# Reshaping a nanobody against an AraC effector-binding domain

One aspartate, on a loop of the target, had lysine, arginine and tyrosine side chains of the starting nanobody gathered around it. That target was an AraC effector-binding domain-containing protein from Bacillaceae.

The target sequence: MSNGKLTISKPQIVELDEIKLAGRSCSTTMEQKDVKIPNMVEAFHVGDIQNISNRINAPSSYGMYIDPPNWDPDKDEFTWVAAVEVSSLEELPLGLEGKVIPAGRYASLRYNPVEHKELEPYSYLYRWIKESGYEQVGDFGFEYYEPFAGVNTEYTLYFPIK

The starting nanobody: DVQLVESGGGVVQPGGSLRLSCVASGYDLGSAIVGWYRQAPGKEREKVAHILHTGSTKYADSAKGRFTISRDESKNTVYLQMNSLRPEDTAAYYCRAYSKFFPGDYWGQGTLVTVSS

Predicted complex (target, then binder):
């Protein structure tokens, strides 16, 4: 009987075009994140997503963190965004907001939370970036889903780099 | 099976220096938010310094200019260098490690620092 070993994909350097997102955001403290974020994500996928008429590239979707400048984990909130790609940021449904993933260079990592359960993907990619001679930039990163299927969703993690 | 172990505490005269160490097993400190906290007898626990996974640091006003937090990823260790120690720095010092996007919020058992003339 073979015990399958987890195989992590190698990180890649990619160039992305600008991505327009319509989504719902949640500002939270570190103390509240494990309640507020899942509740917001569920509400988005169960309800809000159906009201986004100009969605493109379904069934793909996004999860994105945004930190304030000089984020203090004990004092400040950070933002999580659940979103889908749209053709235009005009006239979004009530309660949703537009976000933009800038065009540019990114490091990416394909991650399967079921197969790679013992690996923390954010720290893995961050370290790979440093060891490869790049620098993570910006105050954001995002997960790309094909499609989102809850906590066991395989996704691609992206960090902007220079 | 995560464990954080602080060391380096002791008794020192005012103006002296100590270096505290926090060593982790079962958890990668290089990817963590790591903070040093202290609790003096009868007082609430307060943050002294933190280092983010990016290397960005921040200090409490009471520690600025005297304390330095740093990380040695090869040893899975975070340090707190404490210089110009004062009697009010007397406390149990605790290391904390946690992550924004991965489970776990871990504390060490603490190391005692006594600053007395």
């Amino acid at each position: 009987m073979s015990n399958g070993k987890l195989t992590i994909s190698k990180p890649q350097i990619v160039e992305l075009d600008e991505i327009k997102l319509a989504g719902r955001s949640c500002s939270t403290t570190m103390e509240q994140k494990d309640v507020k974020i899942p509740n917001m994500v569920e509400a988005f996928h169960v309800g809000d997503i159906q009201n986004i008429s100009n969605r493109i590239n379904a069934p793909s979707s996004y999860g994105m963190y945004i930190d304030p400048p000089n984020w203090d984990p004990d004092k400040d909130e950070f933002t999580w965004v659940a979103a889908v790609e749209v053709s235009s940021l005009e006239e979004l449904p009530l309660g949703l907001e537009g976000k933009v993933i800038p065009a540019g260079r990114y490091a990416s990592l394909r991650y399967n939370p079921v197969e790679h359960k013992e690996l923390e993907p954010y720290s893995y990619l961050y370290r790979w970036i440093k060891e490869s001679g790049y620098e993570q930039v910006g105050d954001f990163g995002f997960e790309y889903y094909e499609p989102f299927a809850g906590v066991n969703t395989e996704y691609t993690l992206y960090f902007p780099i220079k | 099976d995560v464990q954080l172990v602080e060391s380096g505490g002791g008794v020192v005269q005012p103006g002296g220096s100590l270096r505290l160490s926090c060593v982790a097993s079962g958890y990668d400190l290089g990817s963590a938010i790591v903070g040093w906290y202290r609790q003096a007898p009868g007082k609430e626990r307060e943050k002294v310094a933190h280092i983010l996974h990016t290397g960005s640091t921040k200090y409490a006003d009471s520690a600025k200019g005297r304390f330095t937090i740093s990380r040695d990823e090869s040893k899975n260790t975070v340090y707190l260098q404490m210089n110009s120690l004062r009697p009010e720095d007397t406390a149990a010092y605790y290391c904390r490690a946690y992550s924004k996007f991965f489970p776990g919020d871990y504390w060490g058992q603490g190391t005692l620092v006594t600053v007395s003339s």

Numbered sequentially along each chain, with no antibody scheme, that aspartate was Asp74. Elsewhere, the binder's CDR3 reached a cluster of aromatic rings, while CDR1 and CDR2 met a helix carrying target Arg127 and Lys130. All structures and outcomes here came from computation, with nothing measured at the bench.

## 1. Lys100→Pro

We began in CDR3, where Lys100 lay against target Met30, Trp71 and Phe78, paired with Asp67 and made a backbone hydrogen bond to Lys33. Proline was predicted to destabilize the complex severely. No reliable pose emerged, but proline's rigid ring may have distorted the loop.

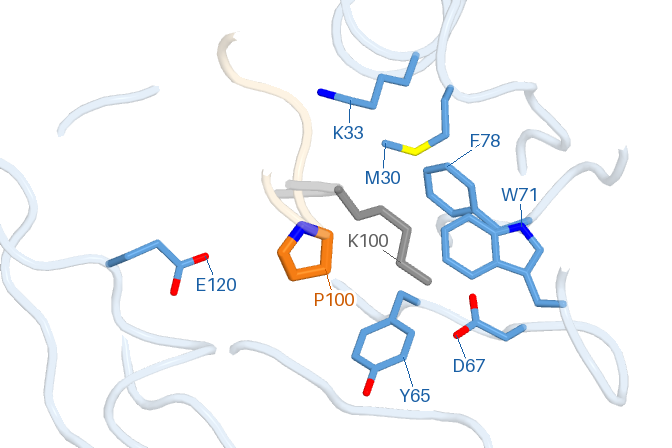
Lys100→Pro overlaid on the earlier pose, with the old side chain gray, the new one orange, and target residues including Asp67 and Trp71 blue. Only one of the repeated predictions is pictured each time, with dashes for its possible hydrogen bonds; a bond that most other predictions lack is treated as absent in the text.

## 2. Leu52→Tyr

Leu52 in CDR2 rested on target Pro73. With tyrosine, the modelled interaction got much weaker. The ring still touched Pro73, but binder Tyr98 lost its hydrogen bond to target Asp74, so the extra bulk perhaps unsettled its neighbours.

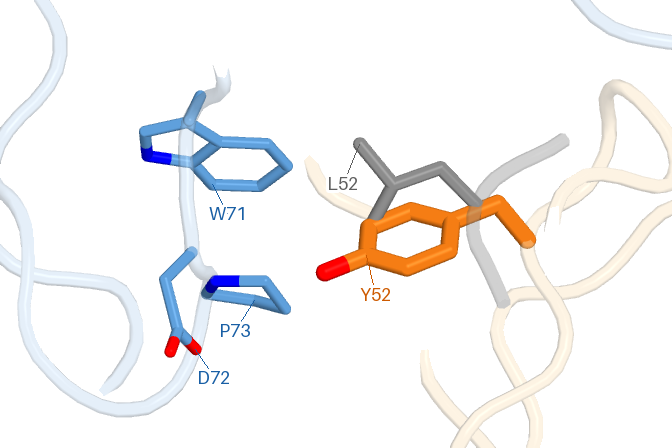
Leu52→Tyr beside target Trp71, Asp72 and Pro73.

## 3. Gly30→Asp and His50→Arg

Gly30 in CDR1 grazed target Arg127, and His50 in CDR2 leaned on target Asp72 and Pro73. The predicted effect was negative. Asp30 formed a salt bridge with target Arg127, as Arg50 did with Asp72 and Asp74, yet the binder's framework lost bonds to those same aspartates. New pairings seemed to displace existing ones.

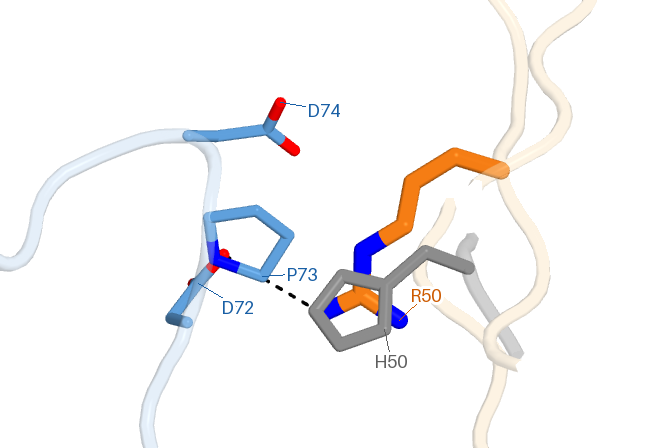
His50→Arg beside target Asp72, Pro73 and Asp74.

## 4. Asp28→Asn

Asp28 in CDR1 had a salt bridge with target Arg127. Removing its charge left the modelled interaction about the same. Asparagine found no lasting partner, which suggested that the bridge contributed little. The starting sequence remained the working design.

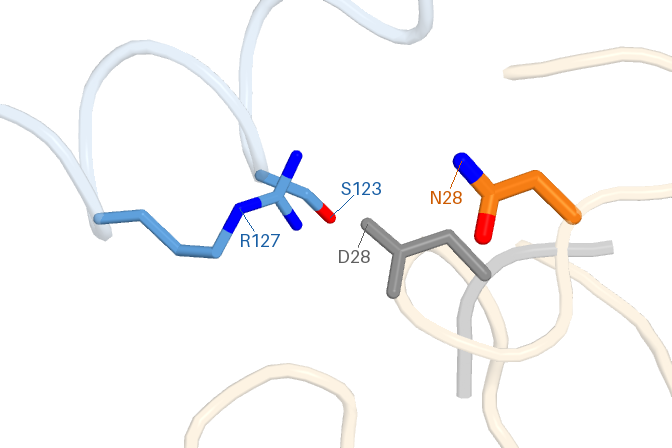
Asp28→Asn near target Ser123 and Arg127.

## 5. Lys100→Leu and Phe101→Tyr

In CDR3, Lys100 paired with target Asp67, while Phe101 sat among target Tyr65, Phe78, Trp80 and Tyr122. Together these changes were predicted to destabilize the complex. Leucine touched target Met30, Trp71 and Pro73, tyrosine left Trp80 and hydrogen-bonded to Asp67, and the binder shifted. That movement may explain why its grip on target Asp74 loosened.

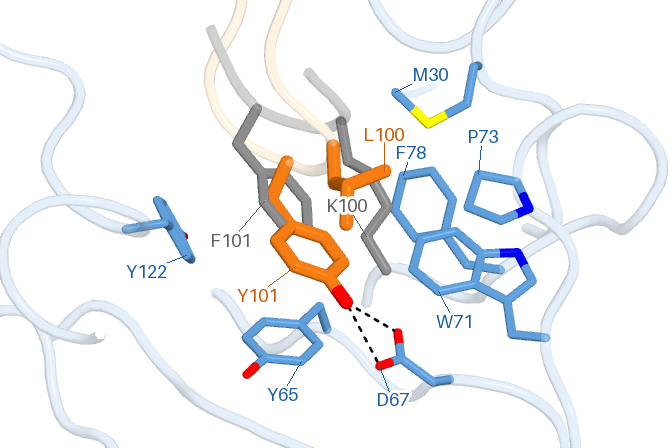
Lys100→Leu and Phe101→Tyr among target Tyr65, Asp67, Trp71 and Phe78.

## 6. Lys100→Gln

This step changed only Lys100, with its bridge to target Asp67 and its packing against Met30, Trp71 and Phe78. The modelled interaction got stronger, and Gln100 entered the working design. Glutamine preserved the packing and reached Asp67 with a hydrogen bond. A neutral amide was probably easier to bury among those hydrophobic neighbours than a charge.

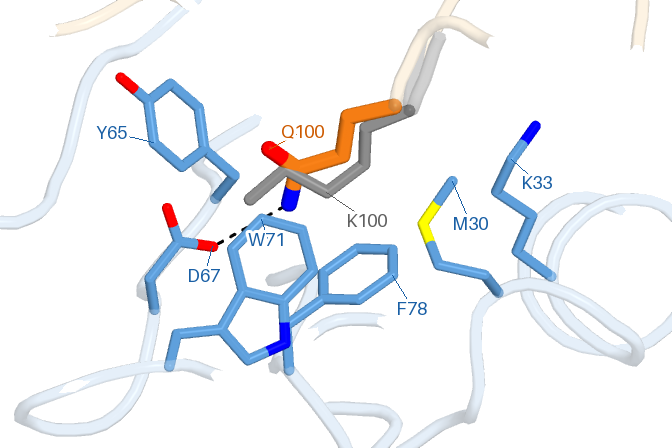
Lys100→Gln among target Met30, Asp67, Trp71 and Phe78.

## 7. Ser31→Phe and Phe101→Arg

Ser31 in CDR1 touched target Ser123, and Phe101 occupied the aromatic cluster. Here the predicted effect was negative. Phe31 spread onto target Leu119, Tyr124 and Arg127, while Arg101 paired with target Asp67 but lost Phe78 and Trp80. Putting a charge among the rings was a plausible cost, though neither change was tested alone.

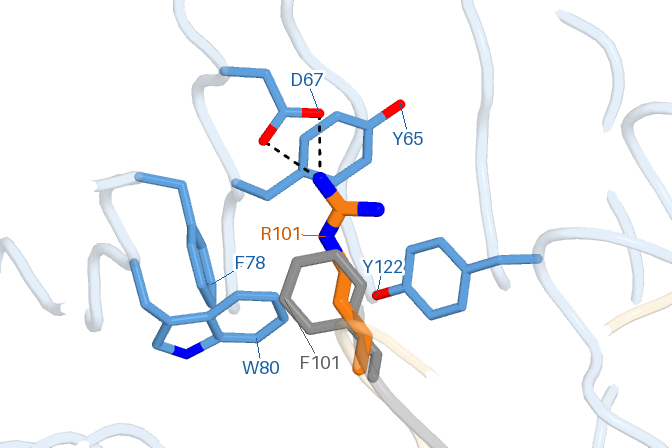
Phe101→Arg among target Tyr65, Asp67, Phe78, Trp80 and Tyr122.

## 8. Ser31→Tyr and Tyr98→Arg

Ser31 still met target Ser123; Tyr98 in CDR3 touched target Met30 and Pro73 and hydrogen-bonded to Asp74. The pair was predicted to stabilize the complex, and both changes were carried forward. Tyr31 nestled against target Tyr122, Tyr126 and Phe159, with hydrogen bonds to Tyr65 and Gln136. Arg98 kept touching target Met30 and formed a salt bridge with Asp74. Either broader packing or better charge matching could have been responsible.

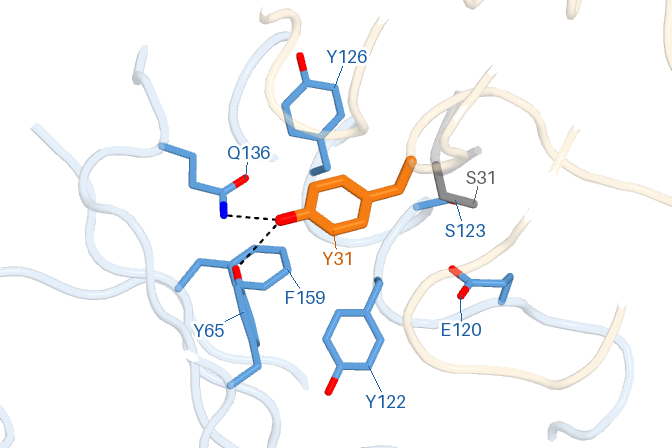
Ser31→Tyr among target Tyr65, Tyr122, Tyr126, Gln136 and Phe159.

## 9. Tyr31→Ser and Gln100→Leu

Tyr31 held those new contacts along the target helix, and Gln100 bonded to target Asp67. The predicted effect was roughly neutral, so the working design stood. Serine hydrogen-bonded to target Glu120, and leucine lay against target Tyr65, Trp71 and Phe78. Unless the changes offset each other, the ring at 31 mattered less than its contacts implied.

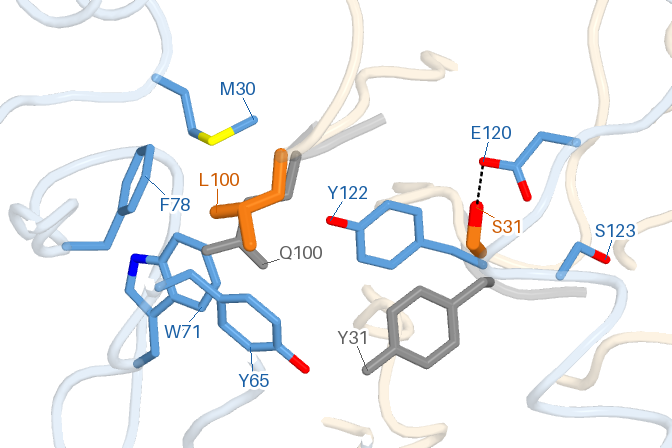
Tyr31→Ser and Gln100→Leu with target Tyr65, Trp71, Glu120 and Ser123.

## 10. Arg98→Leu and Gln100→Arg

Arg98 paired with target Asp74, and Gln100 bonded to target Asp67. Moving the charge along CDR3 made the modelled interaction far weaker. Leu98 retained only target Met30, while Arg100 bridged to Asp67. The charge had probably left a site that suited it for one where burial was costly.

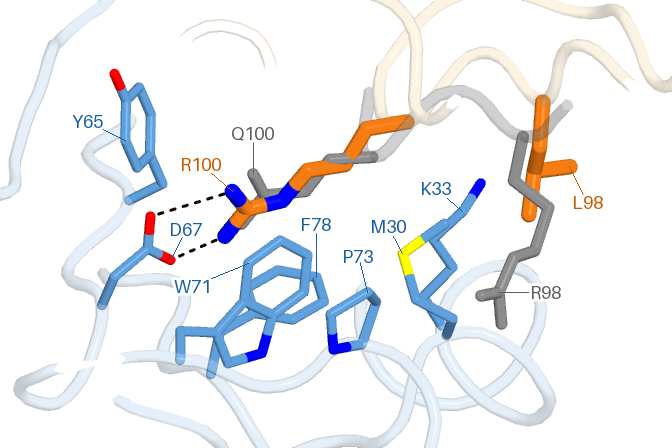
Arg98→Leu and Gln100→Arg with target Met30, Asp67, Trp71 and Pro73.

## 11. Tyr31→Ile and Arg96→Asn

Tyr31 lay along the target helix, and Arg96 in CDR3 supplied another salt bridge to target Asp74. The predicted effect was strongly negative. Isoleucine touched only target Ser123, and asparagine had no stable contact. Since serine had been tolerated at 31, the missing arginine was the likelier cause.

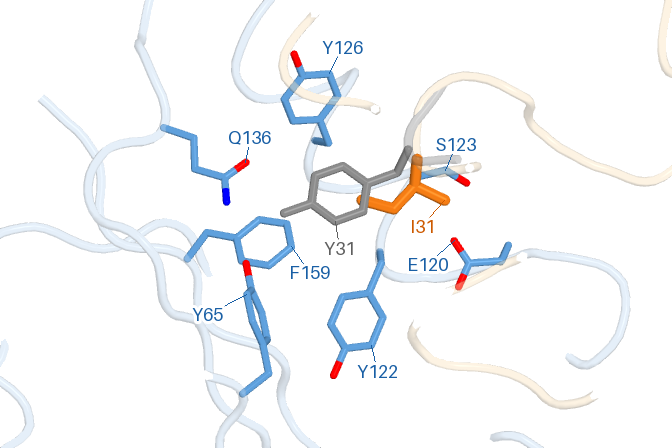
Tyr31→Ile near target Tyr122, Ser123, Tyr126 and Phe159.

## 12. Asp28→Tyr and Gln100→Phe

Asp28 and Gln100 had polar partners in target Arg127 and Asp67, respectively. Two aromatic replacements made little difference to predicted stability, and neither was kept. Tyr28 rested on target Ser123, Tyr126 and Arg127, and Phe100 on target Met30, Trp71 and Phe78. Packing may have compensated for the lost polar bonds.

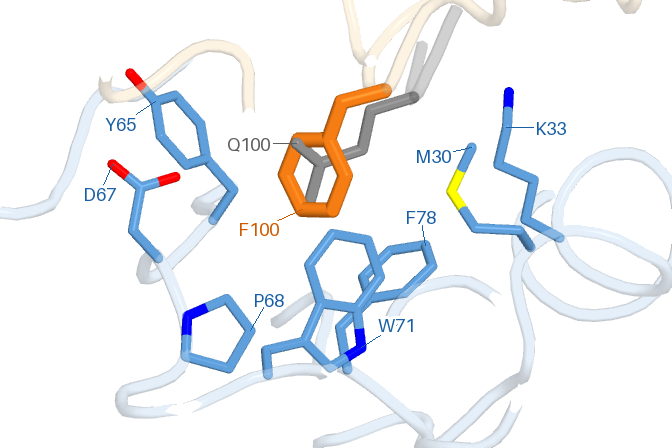
Gln100→Phe among target Met30, Asp67, Trp71 and Phe78.

## 13. Tyr31→Lys and Ser99→Val

Tyr31 sat against target Tyr122, Tyr126 and Phe159, while Ser99 in CDR3 made a backbone hydrogen bond to target Lys33. These changes were predicted to destabilize the complex greatly. Both new residues kept those contacts, so the local picture explained little. Farther away, binder Tyr37 and Lys47 lost bonds to the target's acidic loop, perhaps a knock-on effect of burying lysine or crowding in valine.

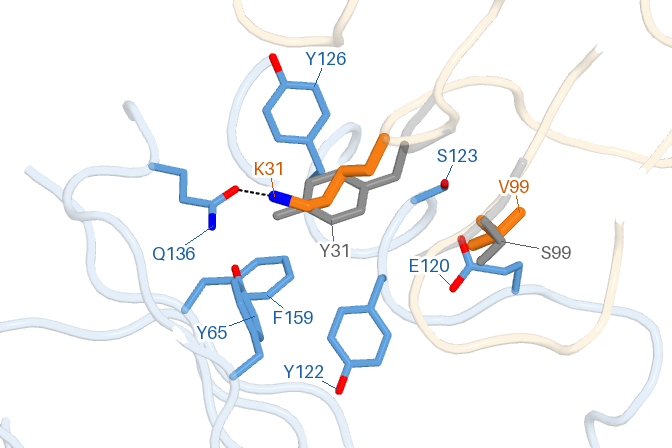
Tyr31→Lys and Ser99→Val with target Tyr122, Tyr126, Gln136 and Phe159.

## 14. Gln100→Met and Phe102→Trp

Gln100 bonded to target Asp67, and Phe102, farther along CDR3, covered target Glu120 and Pro121. The modelled interaction held about level, leaving the working design unchanged. Methionine settled against target Tyr65, Trp71 and Phe78, and tryptophan additionally reached target Tyr111. Both sites apparently had room for alternatives.

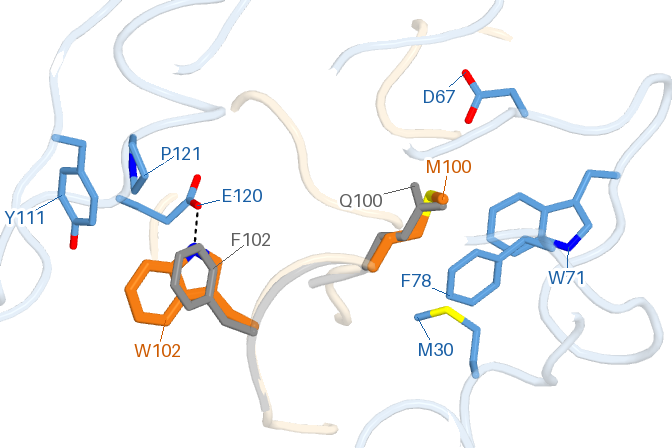
Gln100→Met and Phe102→Trp with target Trp71, Phe78, Tyr111 and Pro121.

## 15. Tyr31→Ser and Lys58→Gly

Tyr31 contacted the target helix, and Lys58 in CDR2 paired with target Asp72. No clear predicted effect followed, and neither change was adopted. Serine touched only target Ser123, while glycine made no persistent contact. This suggested that the Lys58 bridge was dispensable, and pointed indirectly to Arg98 as the larger contributor in step 8.

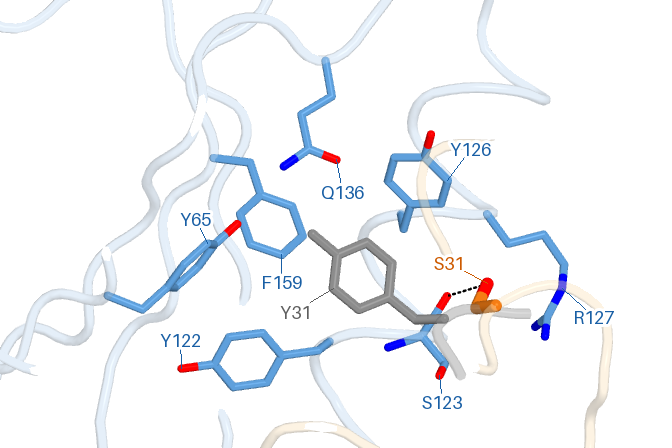
Tyr31→Ser near target Tyr122, Ser123 and Tyr126.

## 16. His53→Trp and Gly55→Asp

In the working design's CDR2, His53 touched target Trp71 and hydrogen-bonded to Asp67, while Gly55 had no regular partner. The predicted effect was positive, and both changes were kept. Trp53 lay against target Tyr65, Tyr122, Ser123, Tyr126 and Phe159, largely where binder Tyr31 had been, and Asp55 paired with target Lys130. A broad ring on an aromatic patch and an acid beside a lysine could each have helped.

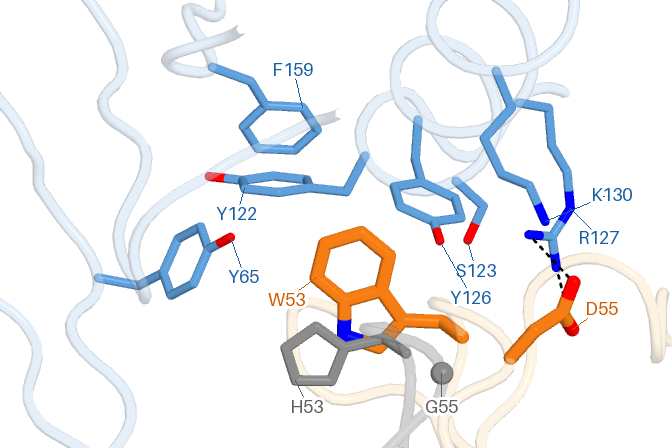
His53→Trp and Gly55→Asp with target Tyr122, Tyr126, Lys130 and Phe159.

## 17. Arg98→Pro

Arg98 touched target Met30, bonded to the backbone of Pro73 and paired with Asp74. With proline, the modelled interaction became much weaker. The new residue merely brushed Met30, the binder moved, and its Tyr37 lost hold of target Asp74. Lost charge and a constrained backbone probably both contributed.

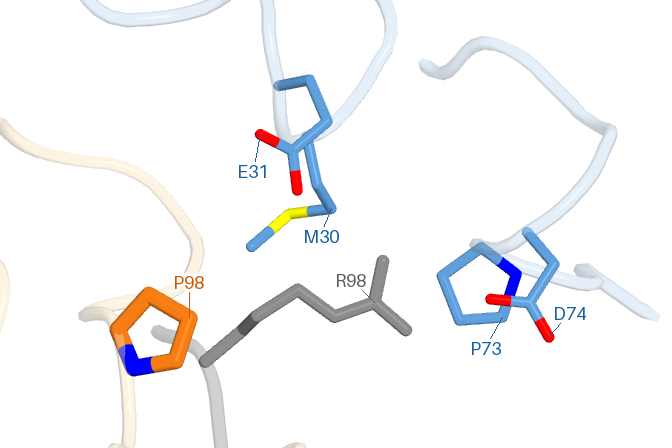
Arg98→Pro beside target Met30, Glu31, Pro73 and Asp74.

## 18. Phe101→Val

Phe101 in CDR3 rested against target Tyr65, Trp80 and Tyr122. Valine was predicted to destabilize the complex. It reached only Tyr122, suggesting that a hydrophobic side chain also needed enough size to span this cluster.

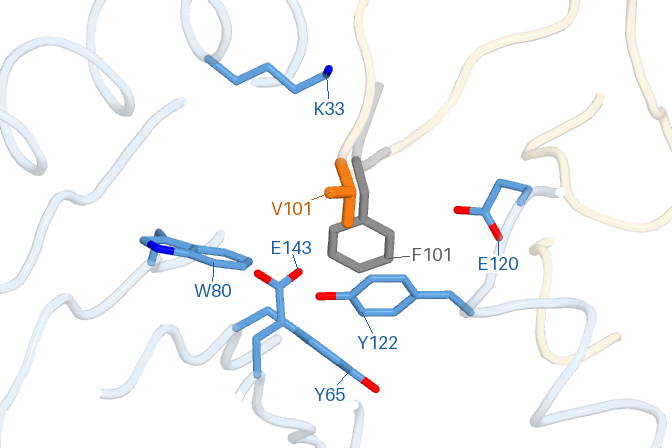
Phe101→Val among target Tyr65, Trp80 and Tyr122.

## What the predictions favored

The best design emerged from step 16, carrying Ser31→Tyr, His53→Trp, Gly55→Asp, Tyr98→Arg and Lys100→Gln. Its modelled interaction was far stronger than the starting nanobody's, and its interface was confidently predicted.

Its sequence: DVQLVESGGGVVQPGGSLRLSCVASGYDLGYAIVGWYRQAPGKEREKVAHILWTDSTKYADSAKGRFTISRDESKNTVYLQMNSLRPEDTAAYYCRARSQFFPGDYWGQGTLVTVSS

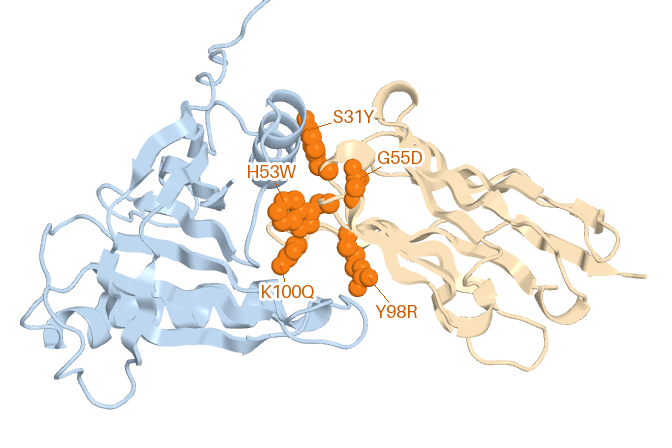
The whole final complex, with the target pale blue, the binder pale orange and side chains that differ from the start as orange spheres.

Around target Asp74, the predictions favored positive charge from binder Arg96, Arg98 and Lys47, with a hydrogen bond from Tyr37. Every variant that removed either arginine fared much worse, although each also carried a second change or introduced proline.

On the target's aromatic surfaces, they favored phenylalanine at binder position 101, and tryptophan at 53 together with an aspartate at 55 facing target Lys130. Binder position 100 suited an uncharged side chain that could pack: glutamine beat lysine, while leucine, methionine and phenylalanine were tolerated in later paired changes. Binder positions 28 and 58 looked forgiving, and 31 accepted serine or tyrosine.

The binder changes to avoid, by these predictions, were proline at 98 or 100, tyrosine at 52 and valine at 101, and probably arginine at 50 or 101. Extra contacts alone promised little, especially when they came at the expense of existing bonds to the target's acidic loop.